The target is a STAS domain-containing protein from Lebetimonas, possibly a single domain of it, with the sequence: MEVKVHNNTITIKGNITTIADAEQIINILHSINDKDIIIIKILESFALPSSIIGELLKLHDMGKKIVLEVRDPVLYELIDDLNLTKTFSVKRI

The starting design is a 67-residue minibinder with the sequence: SEEEKIEIVEDRLAEIRNKRISRFEEMIKENPGNPELVKQLEFNIEHLFDDEEFYEKAKKFMLKELN

Predicted structure:
């Protein structure tokens, strides 16, 4: 997994598949907690750990706008099944 | 009743969990020559919905959708 941060945008390449991967992303989310809009681009992963989804819901409850850009259809199906496509302003890329 | 709504939401989350597990198991079968992908899929099956904060927030959100 590779993560790049630019301003309010987190770009994630590869699959998010370990506890360490999830912790890295959560730490990055905490490091840009001063932004009102957070854009997360998930380019390849078929999954999003529940700890990350929970952190995004926490940030959303705090009044932040989450924009989740998703390429993999398996990941999109998960977010849609949870009824979170509007909550995370999901864009398919 | 509130208890009935909670049961509906919990059943839906269990259904979603089982659907994801089944989907990941299918992907393992489709990719027998990719041990790194299989390892990644097995990790996600084991840890699906194991975050308590996520689970409680997802339940709360879905309960709101029922009301």
């Amino acid at each position: 997994m590779e993560v790049k941060v630019h301003n309010n945008t987190i770009t994630i390449k590869g699959n998010i598949t370990t506890i360490a991967d999830a912790e890295q992303i959560i730490n990055i989310l905490h490091s840009i907690n001063d932004k009102d809009i957070i854009i997360i681009k998930i380019l390849e992963s078929f999954a999003l750990p529940s700890s990350i989804i929970g952190e995004l819901l926490k940030l959303h409850d705090m009044g932040k706008k989450i924009v989740l850009e998703v390429r993999d259809p398996v990941l999109y199906e998960l977010i849609d099944d949870l009824n979170l496509t509007k909550t995370f302003s999901v864009k398919r890329i | 009743s509130e208890e009935e709504k909670i049961e509906i939401v919990e059943d839906r989350l269990a259904e979603i969990r089982n659907k994801r597990i089944s989907r990941f198991e299918e992907m393992i079968k489709e990719n027998p020559g990719n041990p790194e992908l299989v390892k990644q899929l097995e990790f996600n099956i084991e840890h699906l919905f194991d975050d308590e904060e996520f689970y409680e927030k997802a339940k709360k959100f879905m309960l709101k959708e029922l009301n």

The binder meets the site with three helices. The first lies against target Val74, Glu77, Leu78, Asp81 and Leu82, and joins the second in surrounding target Phe46. The second also reaches the target segment from Asn15 to Ile19, while the following loop and third helix cover the target helix beginning at Ser50, along with Leu82 to Leu84. All structures and binding outcomes described here are computed, not measured.

The first mutant, D51N, replaces a binder loop aspartate that rests against target Ser50 and Ser51. The binder with D51N is predicted to be comparable to the running best, here the starting design, and the replacement is not kept. Asn51 holds both contacts and adds a backbone hydrogen bond to target Ser50, suggesting that the negative charge is dispensable.

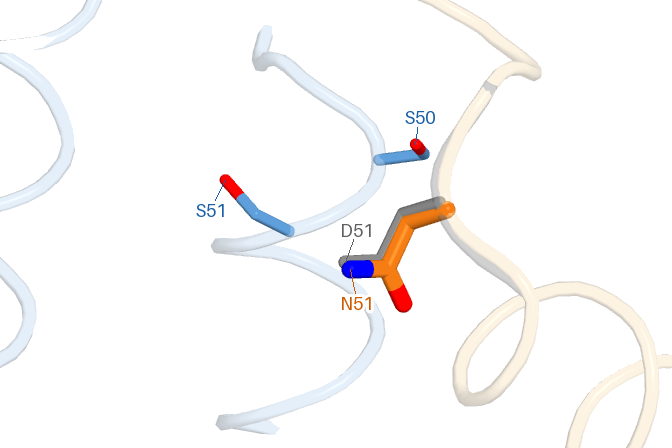
D51N beside target Ser50 and Ser51, with the old side chain in gray, the new one in orange and target residues in blue. These views use one predicted model apiece and draw its polar contacts as dashes; the text follows the consensus of the predictions, so the two can differ.

M62F replaces a third-helix methionine that has no steady contact with the target. Modeling suggests that the binder retains its affinity, and the running best stands. Phe62 reaches target Leu82 and Asn83, but this extra packing appears to add little.

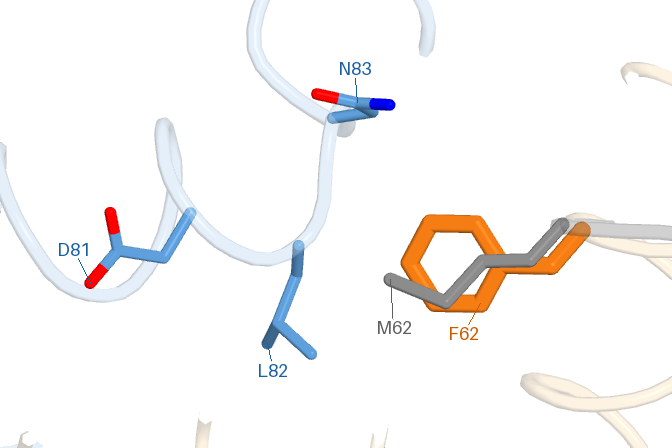
M62F near target Asp81, Leu82 and Asn83.

In R12L/R20Q/F54Y, the outgoing Arg12 grazes target Asp81, Arg20 bonds to target Glu77 and the Val74 backbone, and Phe54 lies against target Ser50, Ile53, Gly54 and Leu82. Predicted affinity is diminished versus the running best. The complex cannot be modeled with confidence, so a lost salt bridge and a poorly accommodated tyrosine hydroxyl are only possible causes.

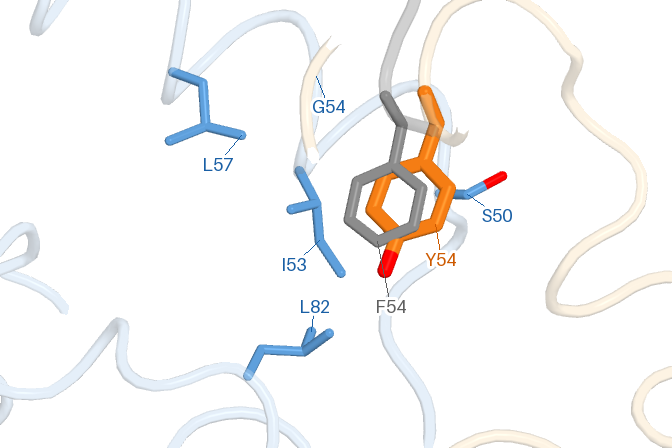
F54Y with target Ser50, Ile53, Gly54, Leu57 and Leu82.

Q40E alters a second-helix glutamine that hydrogen-bonds to target Asn15 and touches Thr17 and Phe46. Here the replacement raises predicted binding, and the mutant becomes the running best. Glu40 keeps the bond to target Asn15 and adds others to Ser45 and the backbone of Phe46 and Ala47. A carboxylate accepts hydrogen bonds through both oxygens, which probably suits the hydroxyl and backbone amides of this loop.

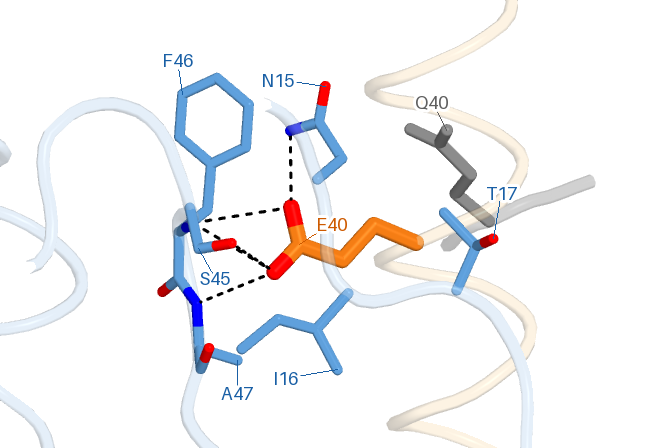
Q40E among target Asn15, Ser45, Phe46 and Ala47.

F54G removes the third-helix ring that covers target Ser50, Ile53, Gly54 and Leu82. The resulting binder is predicted to be weaker than the running best. Glycine only brushes target Ser50 and Gly54, so it probably leaves a hydrophobic patch uncovered, and it may also loosen the binder helix.

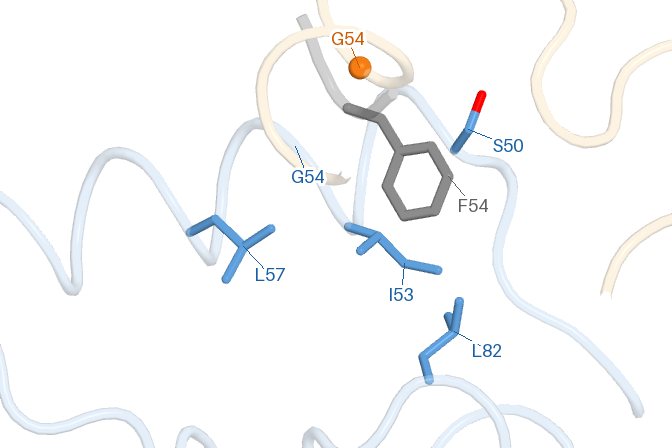
F54G opposite target Ser50, Ile53, Gly54 and Leu82.

L13I/L37I/F61V changes a residue in each binder helix: Leu13 grazes target Leu82, Leu37 rests on target Phe46, and Phe61 now only skims target Thr87. Modeling suggests a loss of affinity, and the set is dropped. Ile37 still meets target Phe46, while Ile13 and Val61 make no stable contact. The loss cannot be assigned to any one replacement from this mutant.

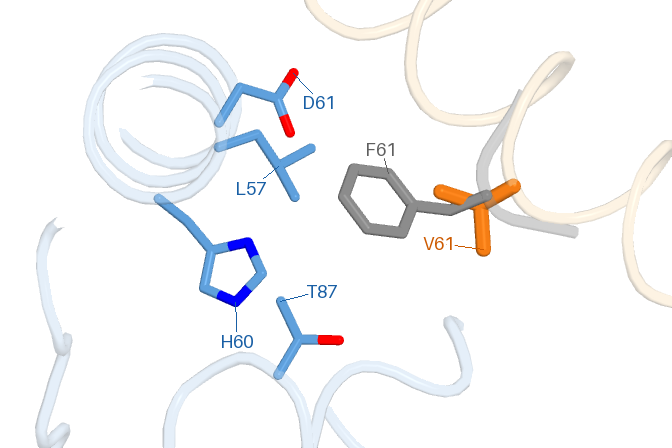
F61V near target Leu57, His60, Asp61 and Thr87.

F49G/D51E/F61W replaces the same Phe61 and two binder loop residues: Phe49, which touches target Leu82 and bonds through its backbone to target Ser50, and Asp51, beside target Ser50 and Ser51. Computed affinity is greatly diminished versus the running best. No reliable binding geometry emerges, although a more flexible loop stripped of its aromatic ring could contribute.

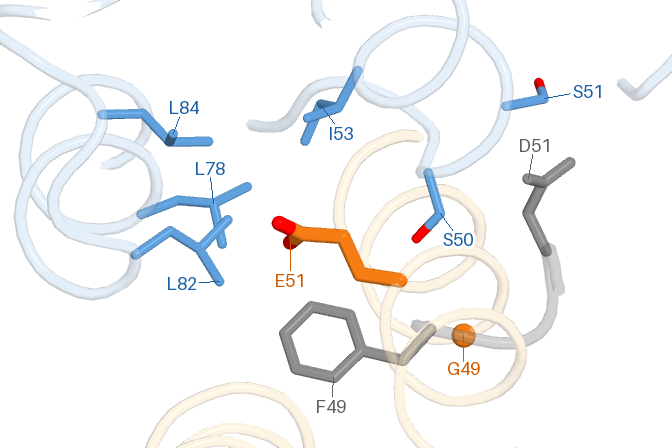
D51E and F49G laid onto the earlier design's pose, near target Ser50, Ser51, Leu78 and Leu82.

F61D puts an aspartate in place of the binder ring that skims target Thr87. Here the replacement raises predicted binding and is carried forward. The aspartate finds no steady partner, so its own contacts do not explain the gain. The effect may be indirect, since binder Glu40 and Phe43 now engage target Ile16, though other contacts are lost.

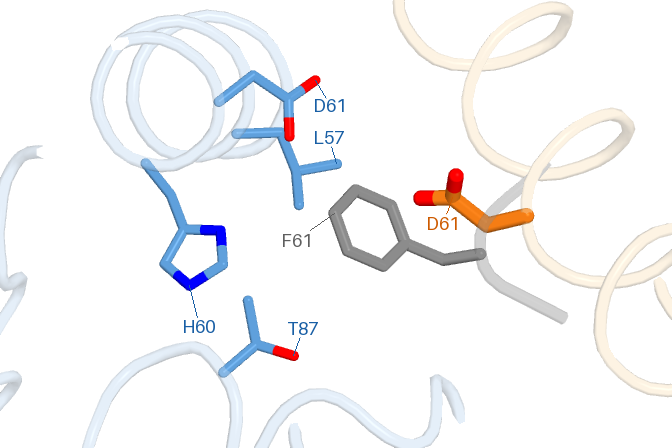
F61D near target Leu57, His60, Asp61 and Thr87.

D51S shortens the loop residue that touches target Ser50 and Ser51 and now bonds to Ser50 through its backbone. The binder with D51S is a weaker predicted hit than the running best. The new serine keeps its hold on target Ser50 but loses target Ser51. As asparagine is tolerated, reach may matter more than charge.

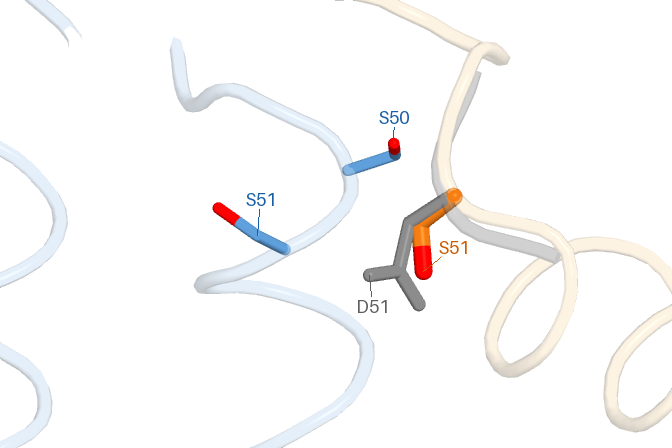
D51S beside target Ser50 and Ser51.

L37I, now on its own, changes the second-helix leucine lying on target Phe46. Modeling suggests that the binder loses affinity. Ile37 still touches the ring, but binder Glu40 loses its bond to the target Ile16 backbone, so branching nearer the main chain may disturb the local fit.

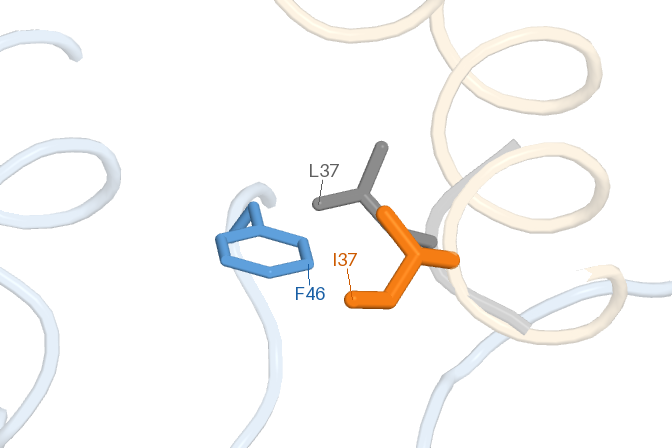
L37I against target Phe46.

L37Y exchanges the same leucine, beside target Phe46, for an aromatic residue. Predicted affinity is sharply diminished versus the running best, and leucine stays. Tyr37 keeps the contact, yet binder Glu40 again loses its bond to target Ile16, and binder Leu48 its bond to target Ser50. The position seems to need the shape of leucine, with added bulk perhaps shifting the binder.

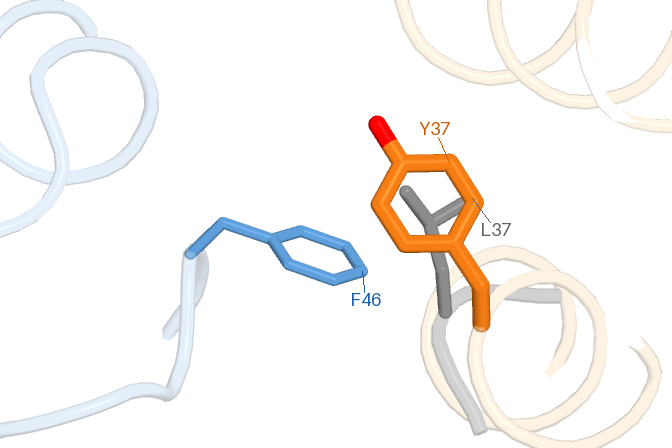
L37Y against target Phe46.

In R20H/E40Q/L41A, the outgoing Arg20 forms salt bridges with target Glu77 and Asp81, Glu40 bonds to the target loops around Asn15 and Ser45, and Leu41 touches target Phe46. Here the combination raises predicted binding and becomes the running best. His20 lies against target Glu77 and Leu78 and hydrogen-bonds to Asp81, Gln40 bonds to both loops, and Ala41 still reaches target Phe46. Smaller side chains at binder positions 20 and 41 may let the helices settle better, but no replacement is isolated.

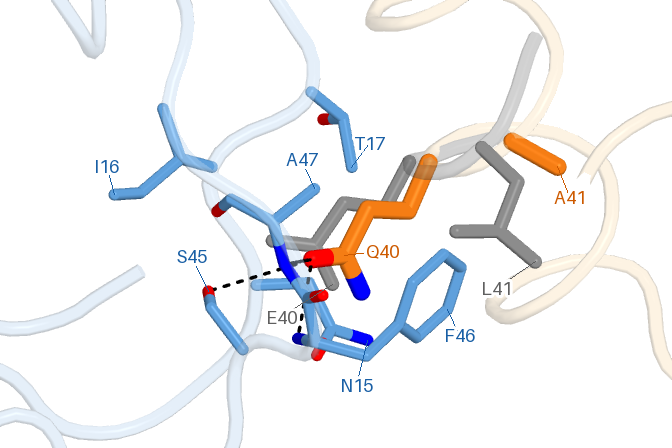
E40Q and L41A among target Asn15, Ser45, Phe46 and Ala47.

Q40E/D61V changes the glutamine bonded to those loops, together with binder Asp61, which grazes target Leu57. This binder is a stronger predicted hit than the running best and succeeds it. Glu40 keeps the same hydrogen-bond partners, and Val61 settles against target Leu84. Stronger charged hydrogen bonds would agree with the earlier Q40E result, but the new hydrophobic contact may also contribute.

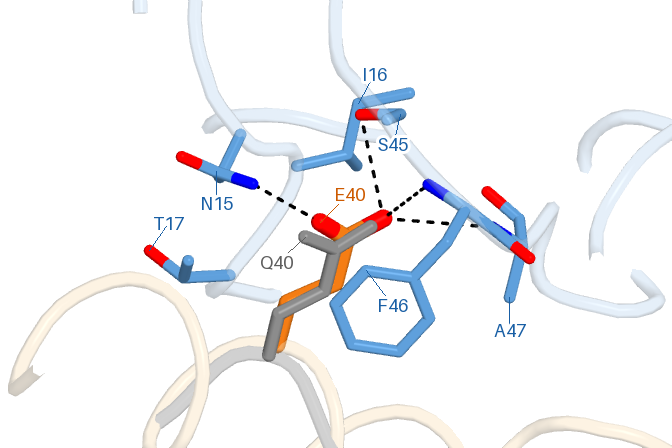
Q40E with target Asn15, Ser45, Phe46 and Ala47.

R23I/E40F replaces binder Arg23, which touches target Val74 and pairs with Glu77, and the loop-binding Glu40. Modeling suggests a large loss of affinity. Ile23 scarcely reaches the target, and Phe40 lies on target Asn15, Thr17 and Phe46 without hydrogen bonds, while binder Leu37 and Ala41 leave Phe46. Lost polar bonds and crowding are likely causes, though the replacements cannot be separated.

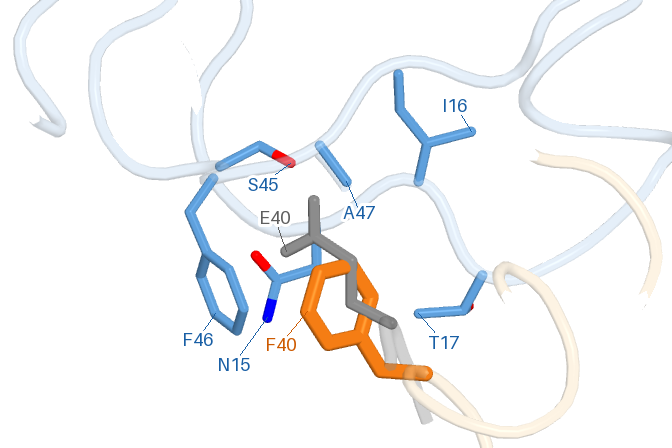
E40F among target Asn15, Thr17, Ser45 and Phe46.

F54G recurs in the present background, where binder Phe54 covers target Ser50, Ile53 and Leu82. Predicted affinity is again diminished versus the running best. Glycine makes only glancing contact, and new packing by binder Phe49 on target Leu82 apparently fails to compensate.

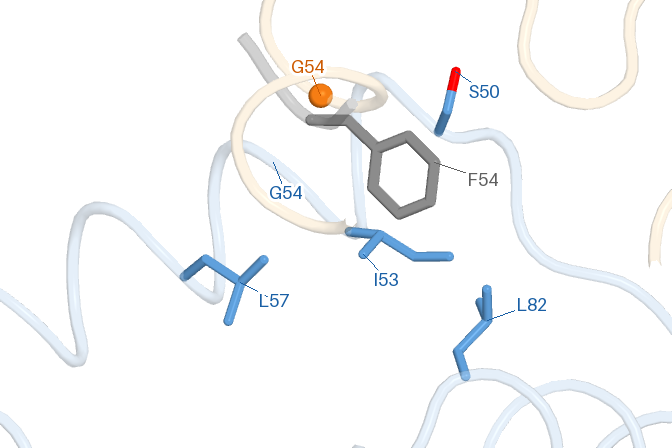
F54G facing target Ser50, Ile53, Gly54 and Leu82.

F54A trims the same side chain, over the same patch, to a methyl group. Here the replacement lowers predicted binding, and phenylalanine stays. Ala54 touches only target Ser50. Since alanine favors helices, lost packing on target Ile53 and Leu82 explains both truncations better than flexibility alone.

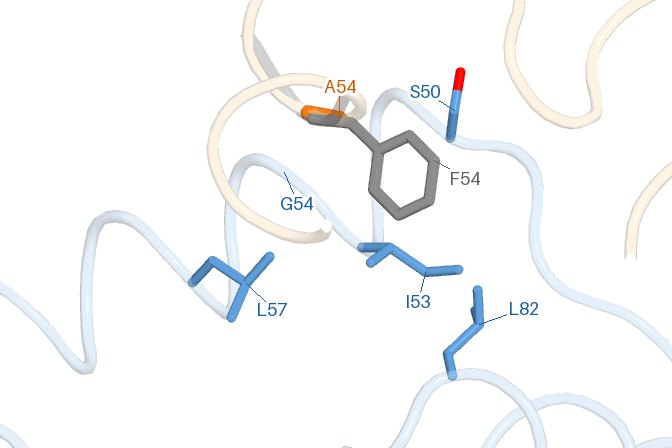
F54A facing target Ser50, Ile53, Gly54 and Leu82.

R23K exchanges the first-helix arginine that meets target Val74 and Glu77. The binder with R23K is predicted to be comparable to the running best and is not adopted. Lys23 preserves both the packing and the salt bridge, suggesting that either long, positive side chain serves.

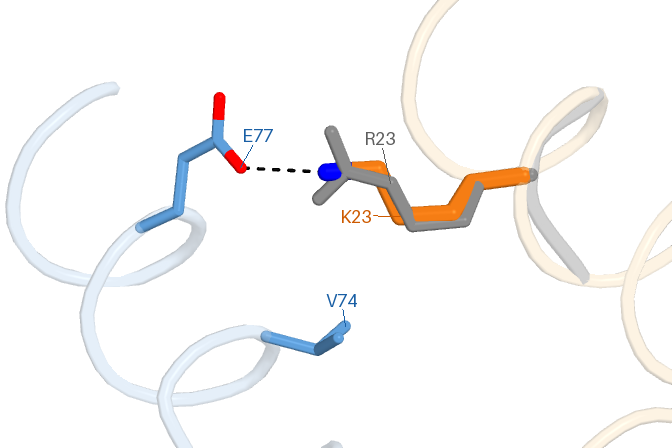
R23K beside target Val74 and Glu77.

The best design overall carries R20H/Q40E/L41A/F61V and is predicted to bind far better than the start, with a confidently modeled interface. Its sequence is: SEEEKIEIVEDRLAEIRNKHISRFEEMIKENPGNPELVKEAEFNIEHLFDDEEFYEKAKKVMLKELN

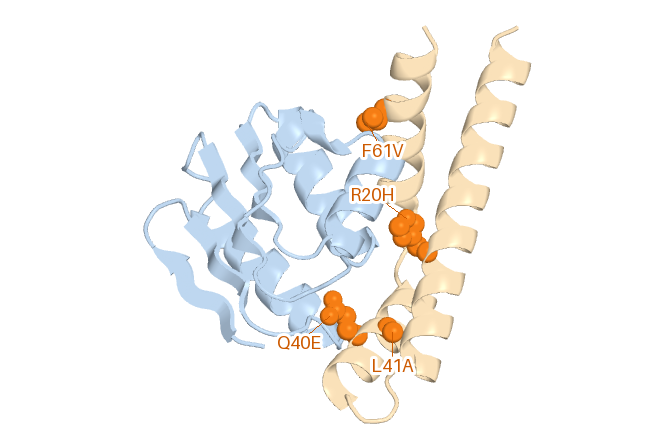
The final complex, with the target in pale blue, the binder in pale orange and side chains that differ from the start as orange spheres.

The predictions favor a binder that combines hydrogen bonds with closely fitted packing around target Phe46. Binder position 40 is best served by glutamate, bonding to target Asn15, Ser45 and the backbone of Phe46 and Ala47, and position 37 by leucine. Binder Phe54 supplies a large hydrophobic group over target Ile53 and Leu82, while aspartate or asparagine at binder position 51 spans target Ser50 and Ser51. The acidic target residues Glu77 and Asp81 are met by binder Arg12, Lys19, His20 and either arginine or lysine at position 23. Binder His20, Ala41 and Val61 are supported only in combination with other replacements, and position 61 needs no aromatic ring.

The predictions disfavor truncating binder Phe54, shortening Asp51 to serine, and placing isoleucine or tyrosine at position 37. They also argue against making binder positions 23 and 40 hydrophobic together, which gives up the polar bonds that those parts of the target offer.